The target was a RidA family protein.

Target sequence: MPDDERVKALFTEWGFSDAVVTGDTVYLSGVVAALRPGETDLKLAYTRAMDRLGIILGRAGVTWDDVVEMTTYHTDIPGQMPTFKEVKHLYVKAPFPAWTAIGITRLVPDNGITEIKLVAKLPKKKDGSGTP

Starting nanobody (VHH), numbered sequentially along the chain: EVQLVESGGGLVQAGGFLRLSCELRGSTLSGYPVAWFRQAPGKEREFVAGMDYLTYYAEFVKGRFTISRDNAKSTVYLQMSSLKPEDTAIYFCARIFPGTDVENEGFAEYWGRGTQVTVSS

Here is the predicted structure of the unmutated complex.
């Protein structure tokens, strides 16, 4: 039962899952934001990445409100952070998750600008389900 | 060696149908985003259709093309209908790096060599 929720998607060659559920905790793999060829508006890249994270959260039975930790890896903090914060505010509401943001040299996909990693907790809905 | 092999191209009259196939050899397609791109002579390559757990279509093909996949056969398909001369191009399939934007060719991990589609008026 927990094993069915630990494996949302398998990328056999790379050896990772979109999300892993263990106990009441959901660990998401990072999602990479990037501009499409010809785009210059960072909001588009971030919105697509955040929307994808929302889909993965939903498939795991959680929402943005259940996120307890966010880690973000940016290739250009001065150039990217103002826009990232603006877009993040559309998805992440109070009470806020713990957030760490760091600068990095590059992401595995070479055209990536930011990778976003989340950890969430399954909501406690005991009365209906009944068991521990 | 990982290889994507497109097939099913050819010459067809306007209004006609084609079904393109793309087989992945040497690795797995299961769980990976996949996409079709096309390139007409003298033009830049452009996104046609793609899928992860959703399907995506370029505006110029919406309603005429359908992407599908058979993970057991490691194959992705592009069903093309109501073909127009403007659809004449080399069609390429790609496996896209997981967790990324399927429409962004910059995330393509592997490319096929392409299959020619020619639509005569």
């Amino acid at each position: 039962m927990p094993d069915d929720e630990r494996v949302k998607a398998l990328f056999t060659e790379w050896g990772f899952s979109d999300a892993v559920v263990t106990g009441d905790t959901v660990y998401l793999s990072g999602v990479v934001a990037a501009l499409r060829p010809g785009e210059t508006d960072l909001k588009l890249a971030y919105t697509r990445a955040m929307d994808r994270l929302g889909i993965i959260l939903g498939r795991a039975g959680v929402t943005w409100d259940d996120v307890v930790e966010m880690t973000t890896y940016h290739t250009d903090i001065p150039g990217q952070m103002p826009t990232f914060k603006e877009v993040k505010h559309l998805y992440v509401k109070a009470p806020f998750p713990a957030w760490t943001a760091i600068g990095i040299t590059r992401l595995v996909p070479d055209n990536g600008i930011t990778e976003i990693k989340l950890v969430a907790k399954l909501p406690k809905k005991k009365d209906g389900s009944g068991t521990p | 060696e990982v290889q994507l092999v497109e097939s099913g191209g050819g010459l067809v009259q306007a209004g006609g149908f084609l079904r393109l196939s793309c087989e992945l050899r040497g690795s797995t397609l299961s769980g990976y985003p996949v996409a079709w791109f096309r390139q007409a002579p003298g033009k830049e390559r452009e996104f046609v259709a793609g899928m992860d757990y959703l399907t995506y279509y370029a505006e110029f093909v919406k309603g005429r093309f359908t992407i599908s996949r058979d993970n057991a056969k490691s194959t992705v398909y592009l069903q093309m209908s109501s073909l127009k001369p403007e659809d004449t191009a080399i069609y390429f399939c790609a496996r896209i790096f997981p967790g990324t934007d399927v429409e962004n060719e910059g995330f393509a991990e592997y490319w096929g060599r392409g299959t020619q589609v020619t639509v005569s008026s």

All structures and binding outcomes described here were predicted by computation, and none was measured.

The first trial made the binder replacements Asn104→Trp and Phe107→Tyr in CDR3, for a predicted loss. Asn104 had hydrogen-bonded to the backbone of target Leu35 and rested against Arg36, while Phe107 lay among the target's Val32, Ala34, Pro109 and Asn111. The variant could not be placed reliably, so its contacts were unknown, though tryptophan may have been a poor substitute for a small amide. The starting design remained the template, the best design so far and the basis of the next trial.

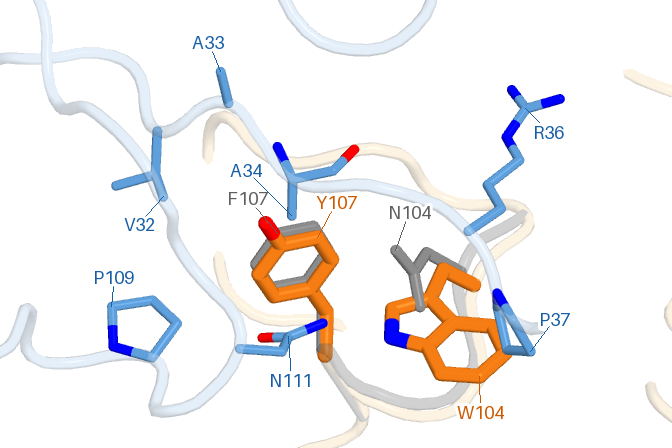
Phe107→Tyr and Asn104→Trp overlaid on the template's pose, with old side chains gray, new ones orange, and target residues including Val32, Arg36 and Pro109 blue. Only one of the repeated predictions is pictured each time, with dashes for its possible hydrogen bonds; the text counts only contacts that most of the models share.

Tyr53→Gln in CDR2, paired with Glu105→Phe in CDR3, had a negative predicted effect. Tyr53 had hydrogen-bonded to target Arg52 and lain against Arg52, Ile55 and Arg59, whereas Glu105 only grazed target Pro37. No dependable binding mode emerged. Removing the well-engaged ring seemed the likelier cause, but the replacements were not tested separately.

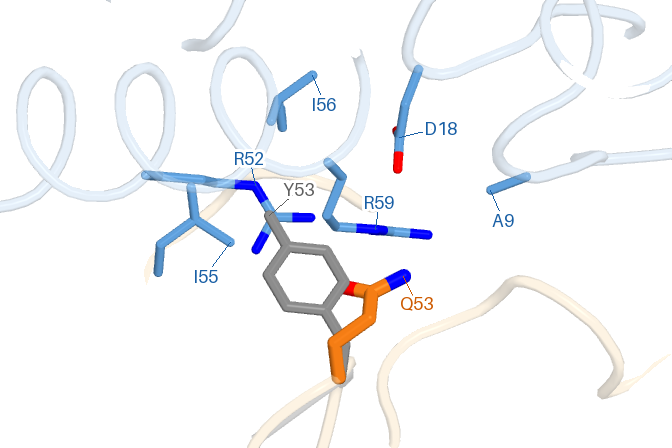
Tyr53→Gln overlaid on the template's pose near target Arg52, Ile55 and Arg59.

Combining Tyr53→Arg with Phe107→Tyr gave a predicted loss. Both original rings had sat against the target, and the new arrangement was uncertain. Arginine would bring positive charge close to target Arg52 and Arg59, and the added hydroxyl at binder position 107 might have suited its largely nonpolar surroundings poorly.

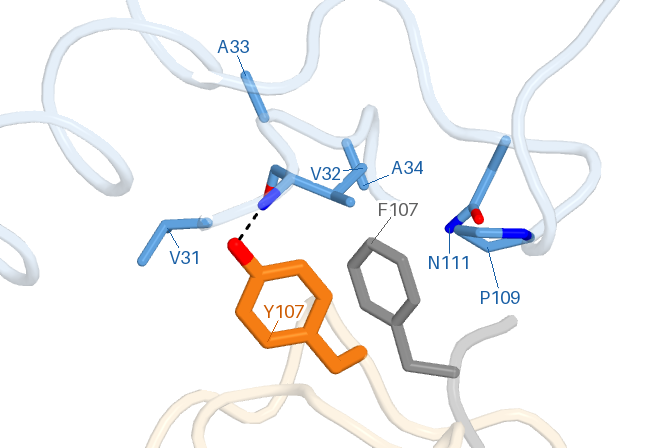
Phe107→Tyr with target Val32, Ala34, Pro109 and Asn111.

For Gly99→Pro and Phe107→Leu, both in CDR3, the predicted effect was negative. Gly99 had made only glancing contact with target Val31, Val32 and Arg52, and the variant had no trustworthy placement. Proline could have restricted the loop's backbone, while leucine would keep the hydrophobicity of Phe107 but give up its broad, flat face.

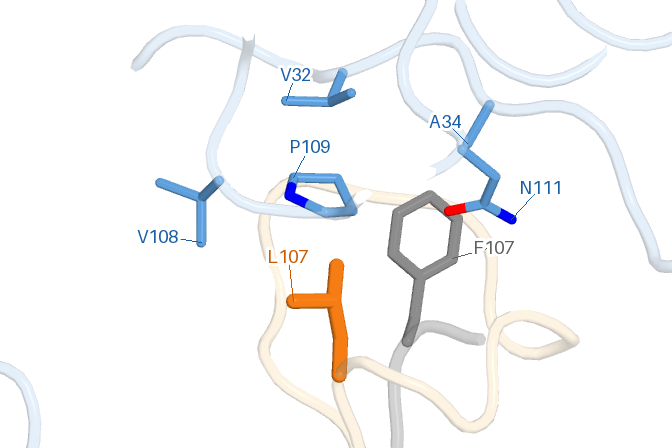
Phe107→Leu among target Val32, Ala34, Val108, Pro109 and Asn111.

The next trial joined Tyr53→Phe to Pro98→Val and produced a predicted loss. The first removed the hydroxyl from a residue that hydrogen-bonded to target Arg52. The second removed a rigid CDR3 ring seated against target Trp14 and Phe16, the kind of aromatic surface that suits proline. The new complex was too uncertain to show which mattered.

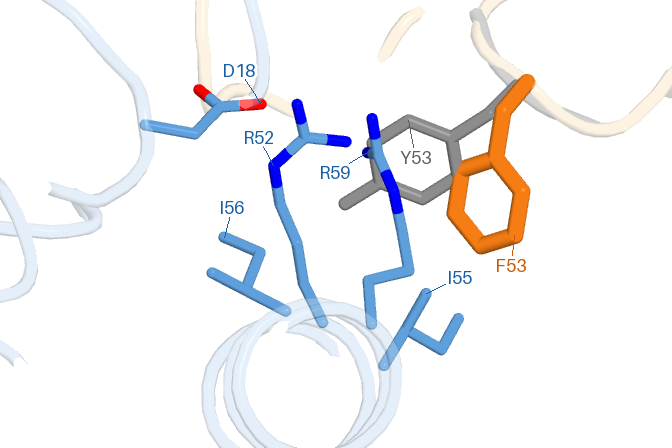
Tyr53→Phe overlaid on the template's pose beside target Asp18, Arg52, Ile55 and Arg59.

Asp101→Glu with Glu105→Tyr came out as a predicted loss. In CDR3, Asp101 had formed salt bridges with target Arg36 and Arg48, while Glu105 was peripheral. The new contacts could not be established. Since glutamate kept the charge at position 101, its extra length may have been unsuitable, or the cost may have come from position 105.

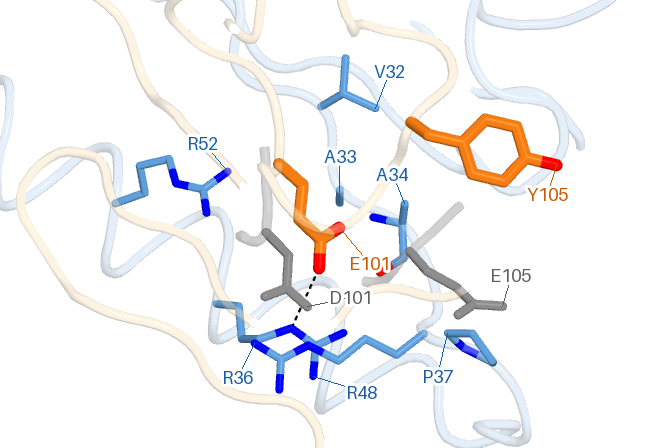
Asp101→Glu and Glu105→Tyr near target Arg36, Pro37 and Arg48.

Thr28→Ile in CDR1 and Arg95→Glu in CDR3 together had a negative predicted effect. Thr28 had only brushed target Thr12, but Arg95 formed a salt bridge with target Glu13. Reversing that charge would set two acids side by side, a plausible explanation, although the variant's position was unresolved.

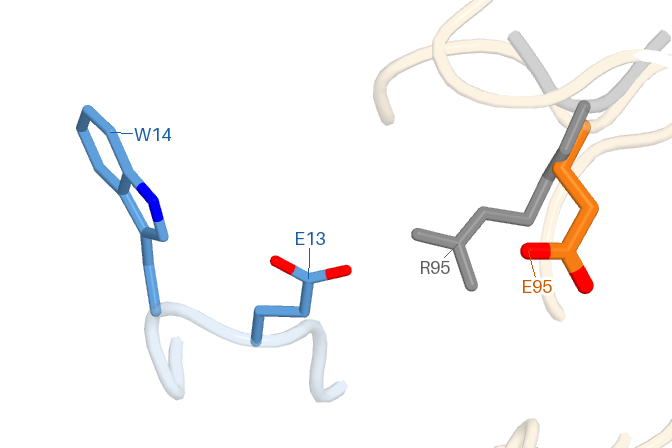
Arg95→Glu beside target Glu13 and Trp14.

The CDR1 replacements Gly31→Trp and Tyr32→Gln gave a predicted gain. Gly31 had scarcely reached target Leu10, while Tyr32 had hydrogen-bonded to the backbone of target Glu13 and Trp14 and leaned on Trp14. Neither new residue held a consistent contact, so local interactions did not explain the result. Elsewhere, binder Tyr53 gained a hydrogen bond to target Asp18 and lost its contact with Ile55, and binder Tyr56 gained a hydrogen bond to target Arg52. The nanobody may have settled a little differently. This variant became the template.

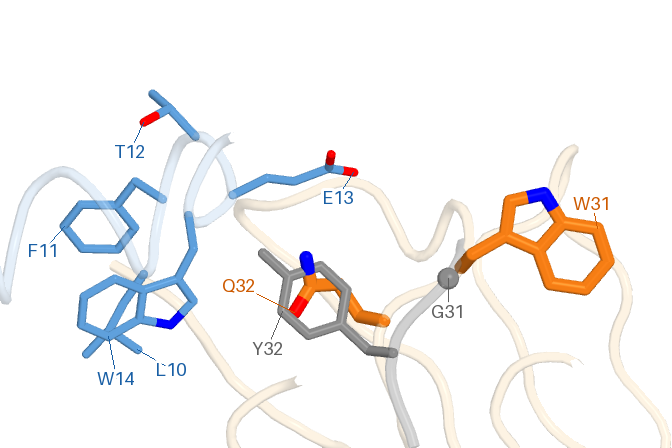
Gly31→Trp and Tyr32→Gln alongside the target stretch from Leu10 to Trp14.

Gln32→Tyr with Pro98→Trp led to a large predicted loss. Gln32 had lacked a stable partner, Pro98 had nestled against target Trp14 and Phe16, and the variant could not be positioned with confidence. Tryptophan may have been too bulky for the proline's site, though the restored tyrosine, now beside binder Trp31, could also have contributed.

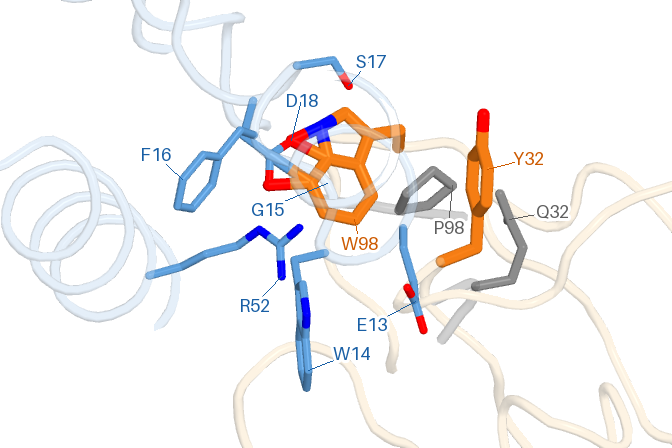
Pro98→Trp and Gln32→Tyr near target Glu13, Trp14 and Phe16.

With Asp101→Val and Glu109→Asp in CDR3, the predicted effect was strongly negative. Valine could not reproduce the salt bridges to target Arg36 and Arg48. Glu109 had touched and hydrogen-bonded to target Trp14, which a shorter acid might fail to reach. Both explanations remained inferences, as no reliable complex was obtained.

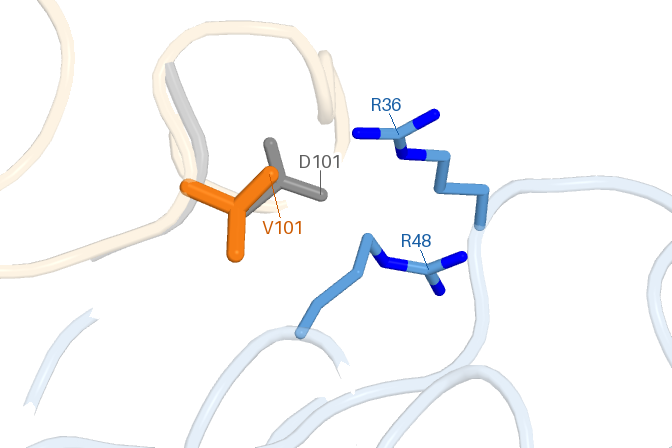
Asp101→Val overlaid on the template's pose with target Arg36 and Arg48.

Gly99→Met and Gly106→Ser, also in CDR3, had a positive predicted effect. Where Gly99 had hardly met the target, Met99 lay against its Phe11, Phe16, Asp18, Ser29, Gly30, Val31 and Ile56, and formed a backbone-to-backbone hydrogen bond with its Val32. Ser106 turned a marginal contact with target Asn111 into a closer one, and binder Tyr53 regained target Ile55. The flexible, nonpolar methionine appeared to fill a largely hydrophobic pocket that glycine had left empty, although its contribution was not isolated. Both replacements entered the template.

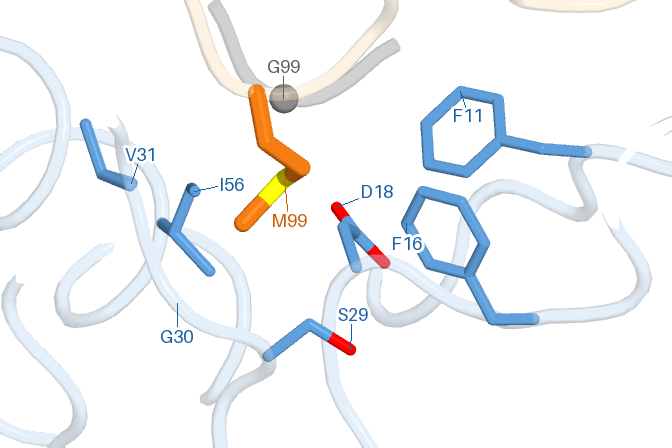
Gly99→Met among target residues including Phe11, Phe16, Val31 and Ile56.

Pairing Asp52→Asn in CDR2 with Arg95→Asp brought a large predicted loss. Binder Asp52 had formed a salt bridge with target Arg52, as binder Arg95 had with target Glu13. The variant's contacts were undetermined, but neutralizing one charge and reversing the other presumably cost both attractions.

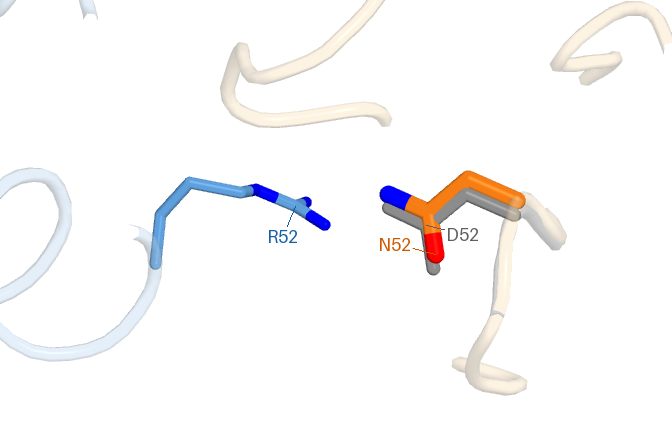
Binder Asp52→Asn overlaid on the template's pose beside target Arg52.

Tyr56→Asp in CDR2 and Glu103→Tyr in CDR3 resulted in a predicted loss. Tyr56 had hydrogen-bonded to target Arg52, whereas Asp56 formed a salt bridge with target Arg36. That arginine had been the salt-bridge partner of Glu103, and Tyr103 only skimmed it and target Arg52. Other contacts shifted too: binder Leu54 met target Arg48 and Arg52, binder Thr100 took over from Phe97 at target Pro109, and binder Tyr53 and Met99 lost target Ala9 and Gly30, respectively. The new salt bridge apparently did not make up for the rearrangement.

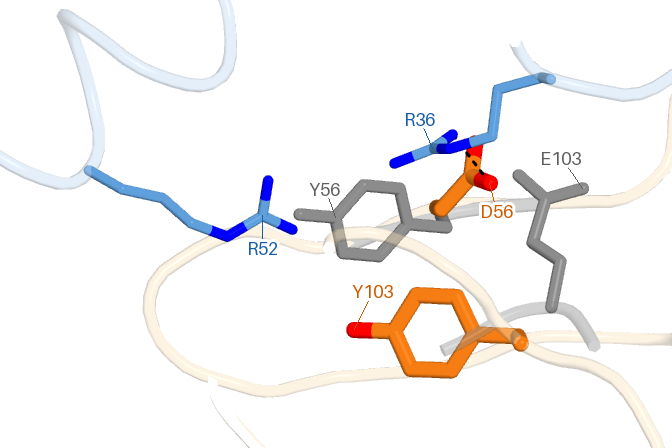
Glu103→Tyr and Tyr56→Asp near target Arg36 and Arg52, with the template overlaid on the variant's pose.

When Pro33→Arg in CDR1 accompanied Tyr56→Leu, the predicted effect was sharply negative. Pro33 had made only faint contact with target Phe11, and a leucine side chain could not supply Tyr56's hydrogen bond to target Arg52. A long, charged residue at position 33 might also have crowded the interface, but there was no credible placement in which to check this.

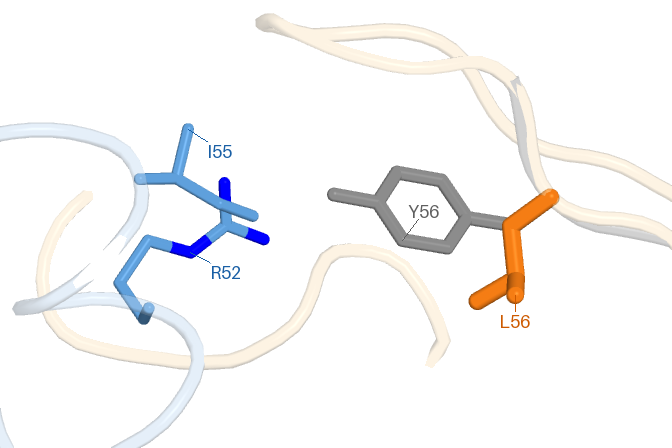
Tyr56→Leu overlaid on the template's pose near target Arg52 and Ile55.

Pro33→Gly together with Glu103→Gln yielded a predicted gain. The proline's light touch on target Phe11 gave way to a glycine with no persistent contact. Gln103 stayed against target Arg36, exchanging the salt bridge for a hydrogen bond. These contacts did not clearly explain the improvement. Glycine may have relaxed CDR1, and a neutral amide may have sufficed because binder Asp101 already paired with that arginine. The template took on both replacements.

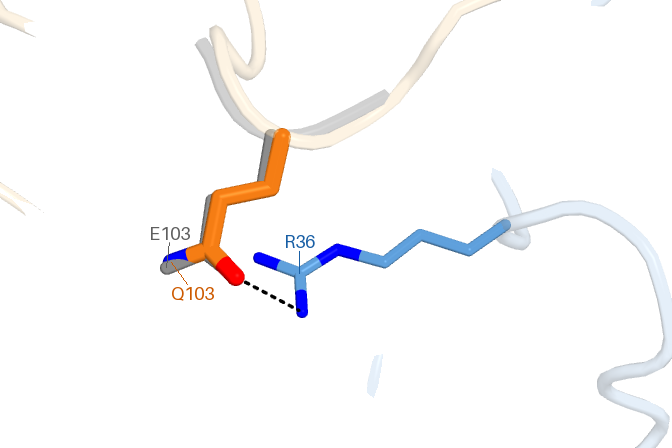
Glu103→Gln beside target Arg36.

The CDR3 pair Met99→Gln and Asn104→Asp produced a large predicted loss. Gln99 kept the backbone hydrogen bond to target Val32 and the contacts with Phe11, Phe16 and Val31, but lost those with Asp18, Ser29, Gly30 and Ile56. Asp104 remained against target Arg36 without the hydrogen bond to the Leu35 backbone, and binder Ser106 switched from packing to hydrogen bonding with target Asn111. A polar amide probably suited the pocket less well than methionine, and aspartate lacked asparagine's hydrogen-bond donor. Either could have been responsible.

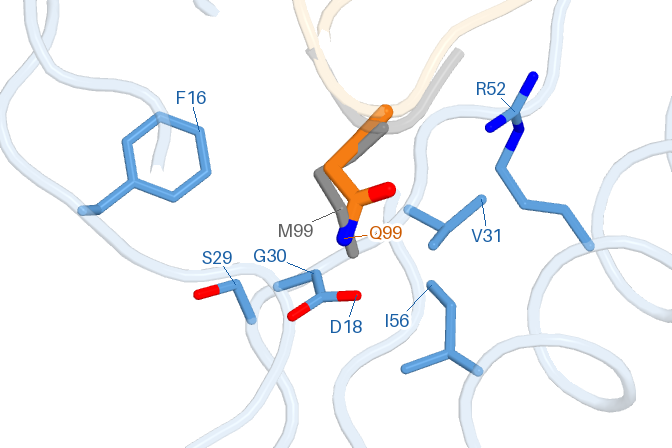
Met99→Gln among target residues including Phe16, Asp18, Val31 and Ile56.

In CDR2, Asp52→Leu and Leu54→Val had a strongly negative predicted effect. Leucine removed the charge that had paired with target Arg52, and valine shortened a side chain resting on target Ile55. How this variant would sit was unclear. The result fitted a need for an acid at binder position 52, although that residue was never replaced alone.

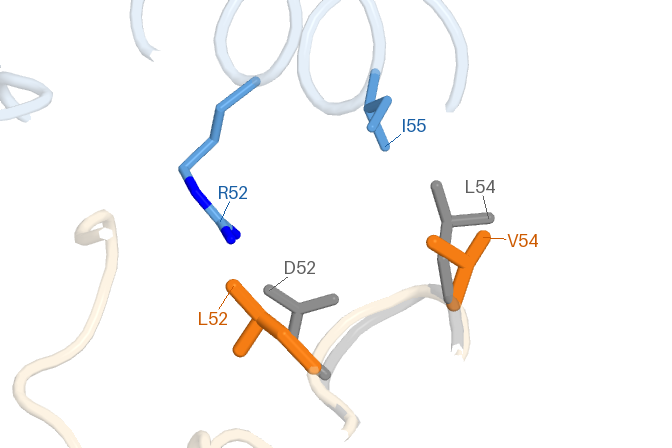
Binder Asp52→Leu and Leu54→Val overlaid on the template's pose with target Arg52 and Ile55.

Tyr53→Asn combined with Phe107→Gln gave a large predicted loss. Tyr53 had hydrogen-bonded to target Asp18 and spread across Asp18, Ile55, Ile56 and Arg59, of which Asn53 retained only Arg59. Gln107 merely grazed target Val32, Ala34, Pro109 and Asn111, where phenylalanine had fitted closely. The smaller, polar amides seemed unable to cover the surfaces that the rings had occupied.

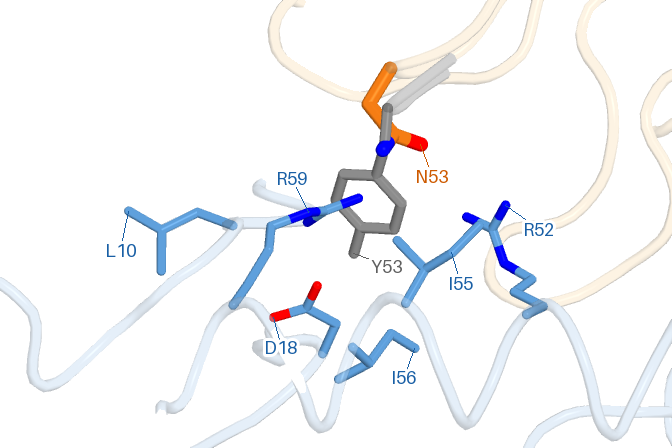
Tyr53→Asn near target Asp18, Ile55, Ile56 and Arg59.

The best design carried Gly31→Trp, Tyr32→Gln, Pro33→Gly, Gly99→Met, Glu103→Gln and Gly106→Ser, which together amounted to a large predicted gain over the start.

Its sequence: EVQLVESGGGLVQAGGFLRLSCELRGSTLSWQGVAWFRQAPGKEREFVAGMDYLTYYAEFVKGRFTISRDNAKSTVYLQMSSLKPEDTAIYFCARIFPMTDVQNESFAEYWGRGTQVTVSS

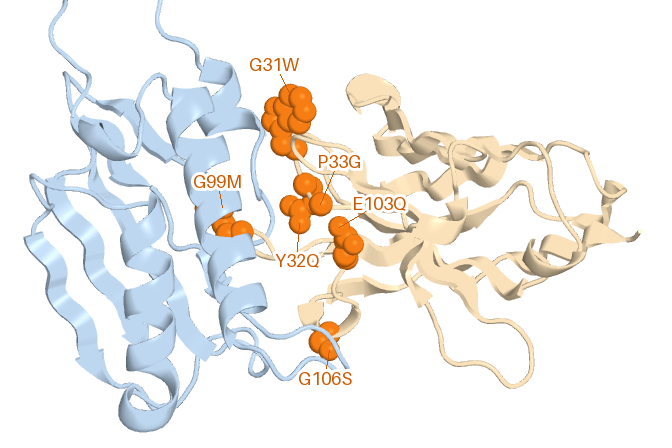
The whole final complex, with the target pale blue, the binder pale orange and the side chains that differ from the start shown as orange spheres.

The predictions favored an interface carried mainly by CDR3 and supported by CDR2, and they placed this final complex with confidence. Because replacements always came in pairs, preferences at single positions remained inferences. The favored binder had a long, nonpolar Met99 in the pocket lined by target Phe11, Phe16, Val31 and Ile56, with its own Phe97 and Pro98 against target Trp14. It kept two other aromatic rings: Phe107 over target Val32, Ala34 and Pro109, and Tyr53 over target Ile55, Ile56 and Arg59, with a hydrogen bond to Asp18. Binder Leu54 and Ser106 added contacts nearby, and Gln32 ultimately lay against target Phe11.

Around these residues, the predictions favored complementary charge: binder Asp52 for target Arg52, binder Asp101 for target Arg36 and Arg48, and binder Arg95 for target Glu13. Binder Gln103, Asn104 and Glu109 supplied hydrogen bonds to target Arg36, the Leu35 backbone and Trp14, respectively. Predicted losses accompanied removing or reversing the paired charges, putting proline or glutamine at position 99, and every replacement tried for Tyr53, Tyr56, Pro98, Asn104 or Phe107, including conservative ones. The predicted gains came from designs that kept those residues while reworking binder positions 31 to 33, placing a neutral amide at 103, and giving side chains to the CDR3 glycines at 99 and 106.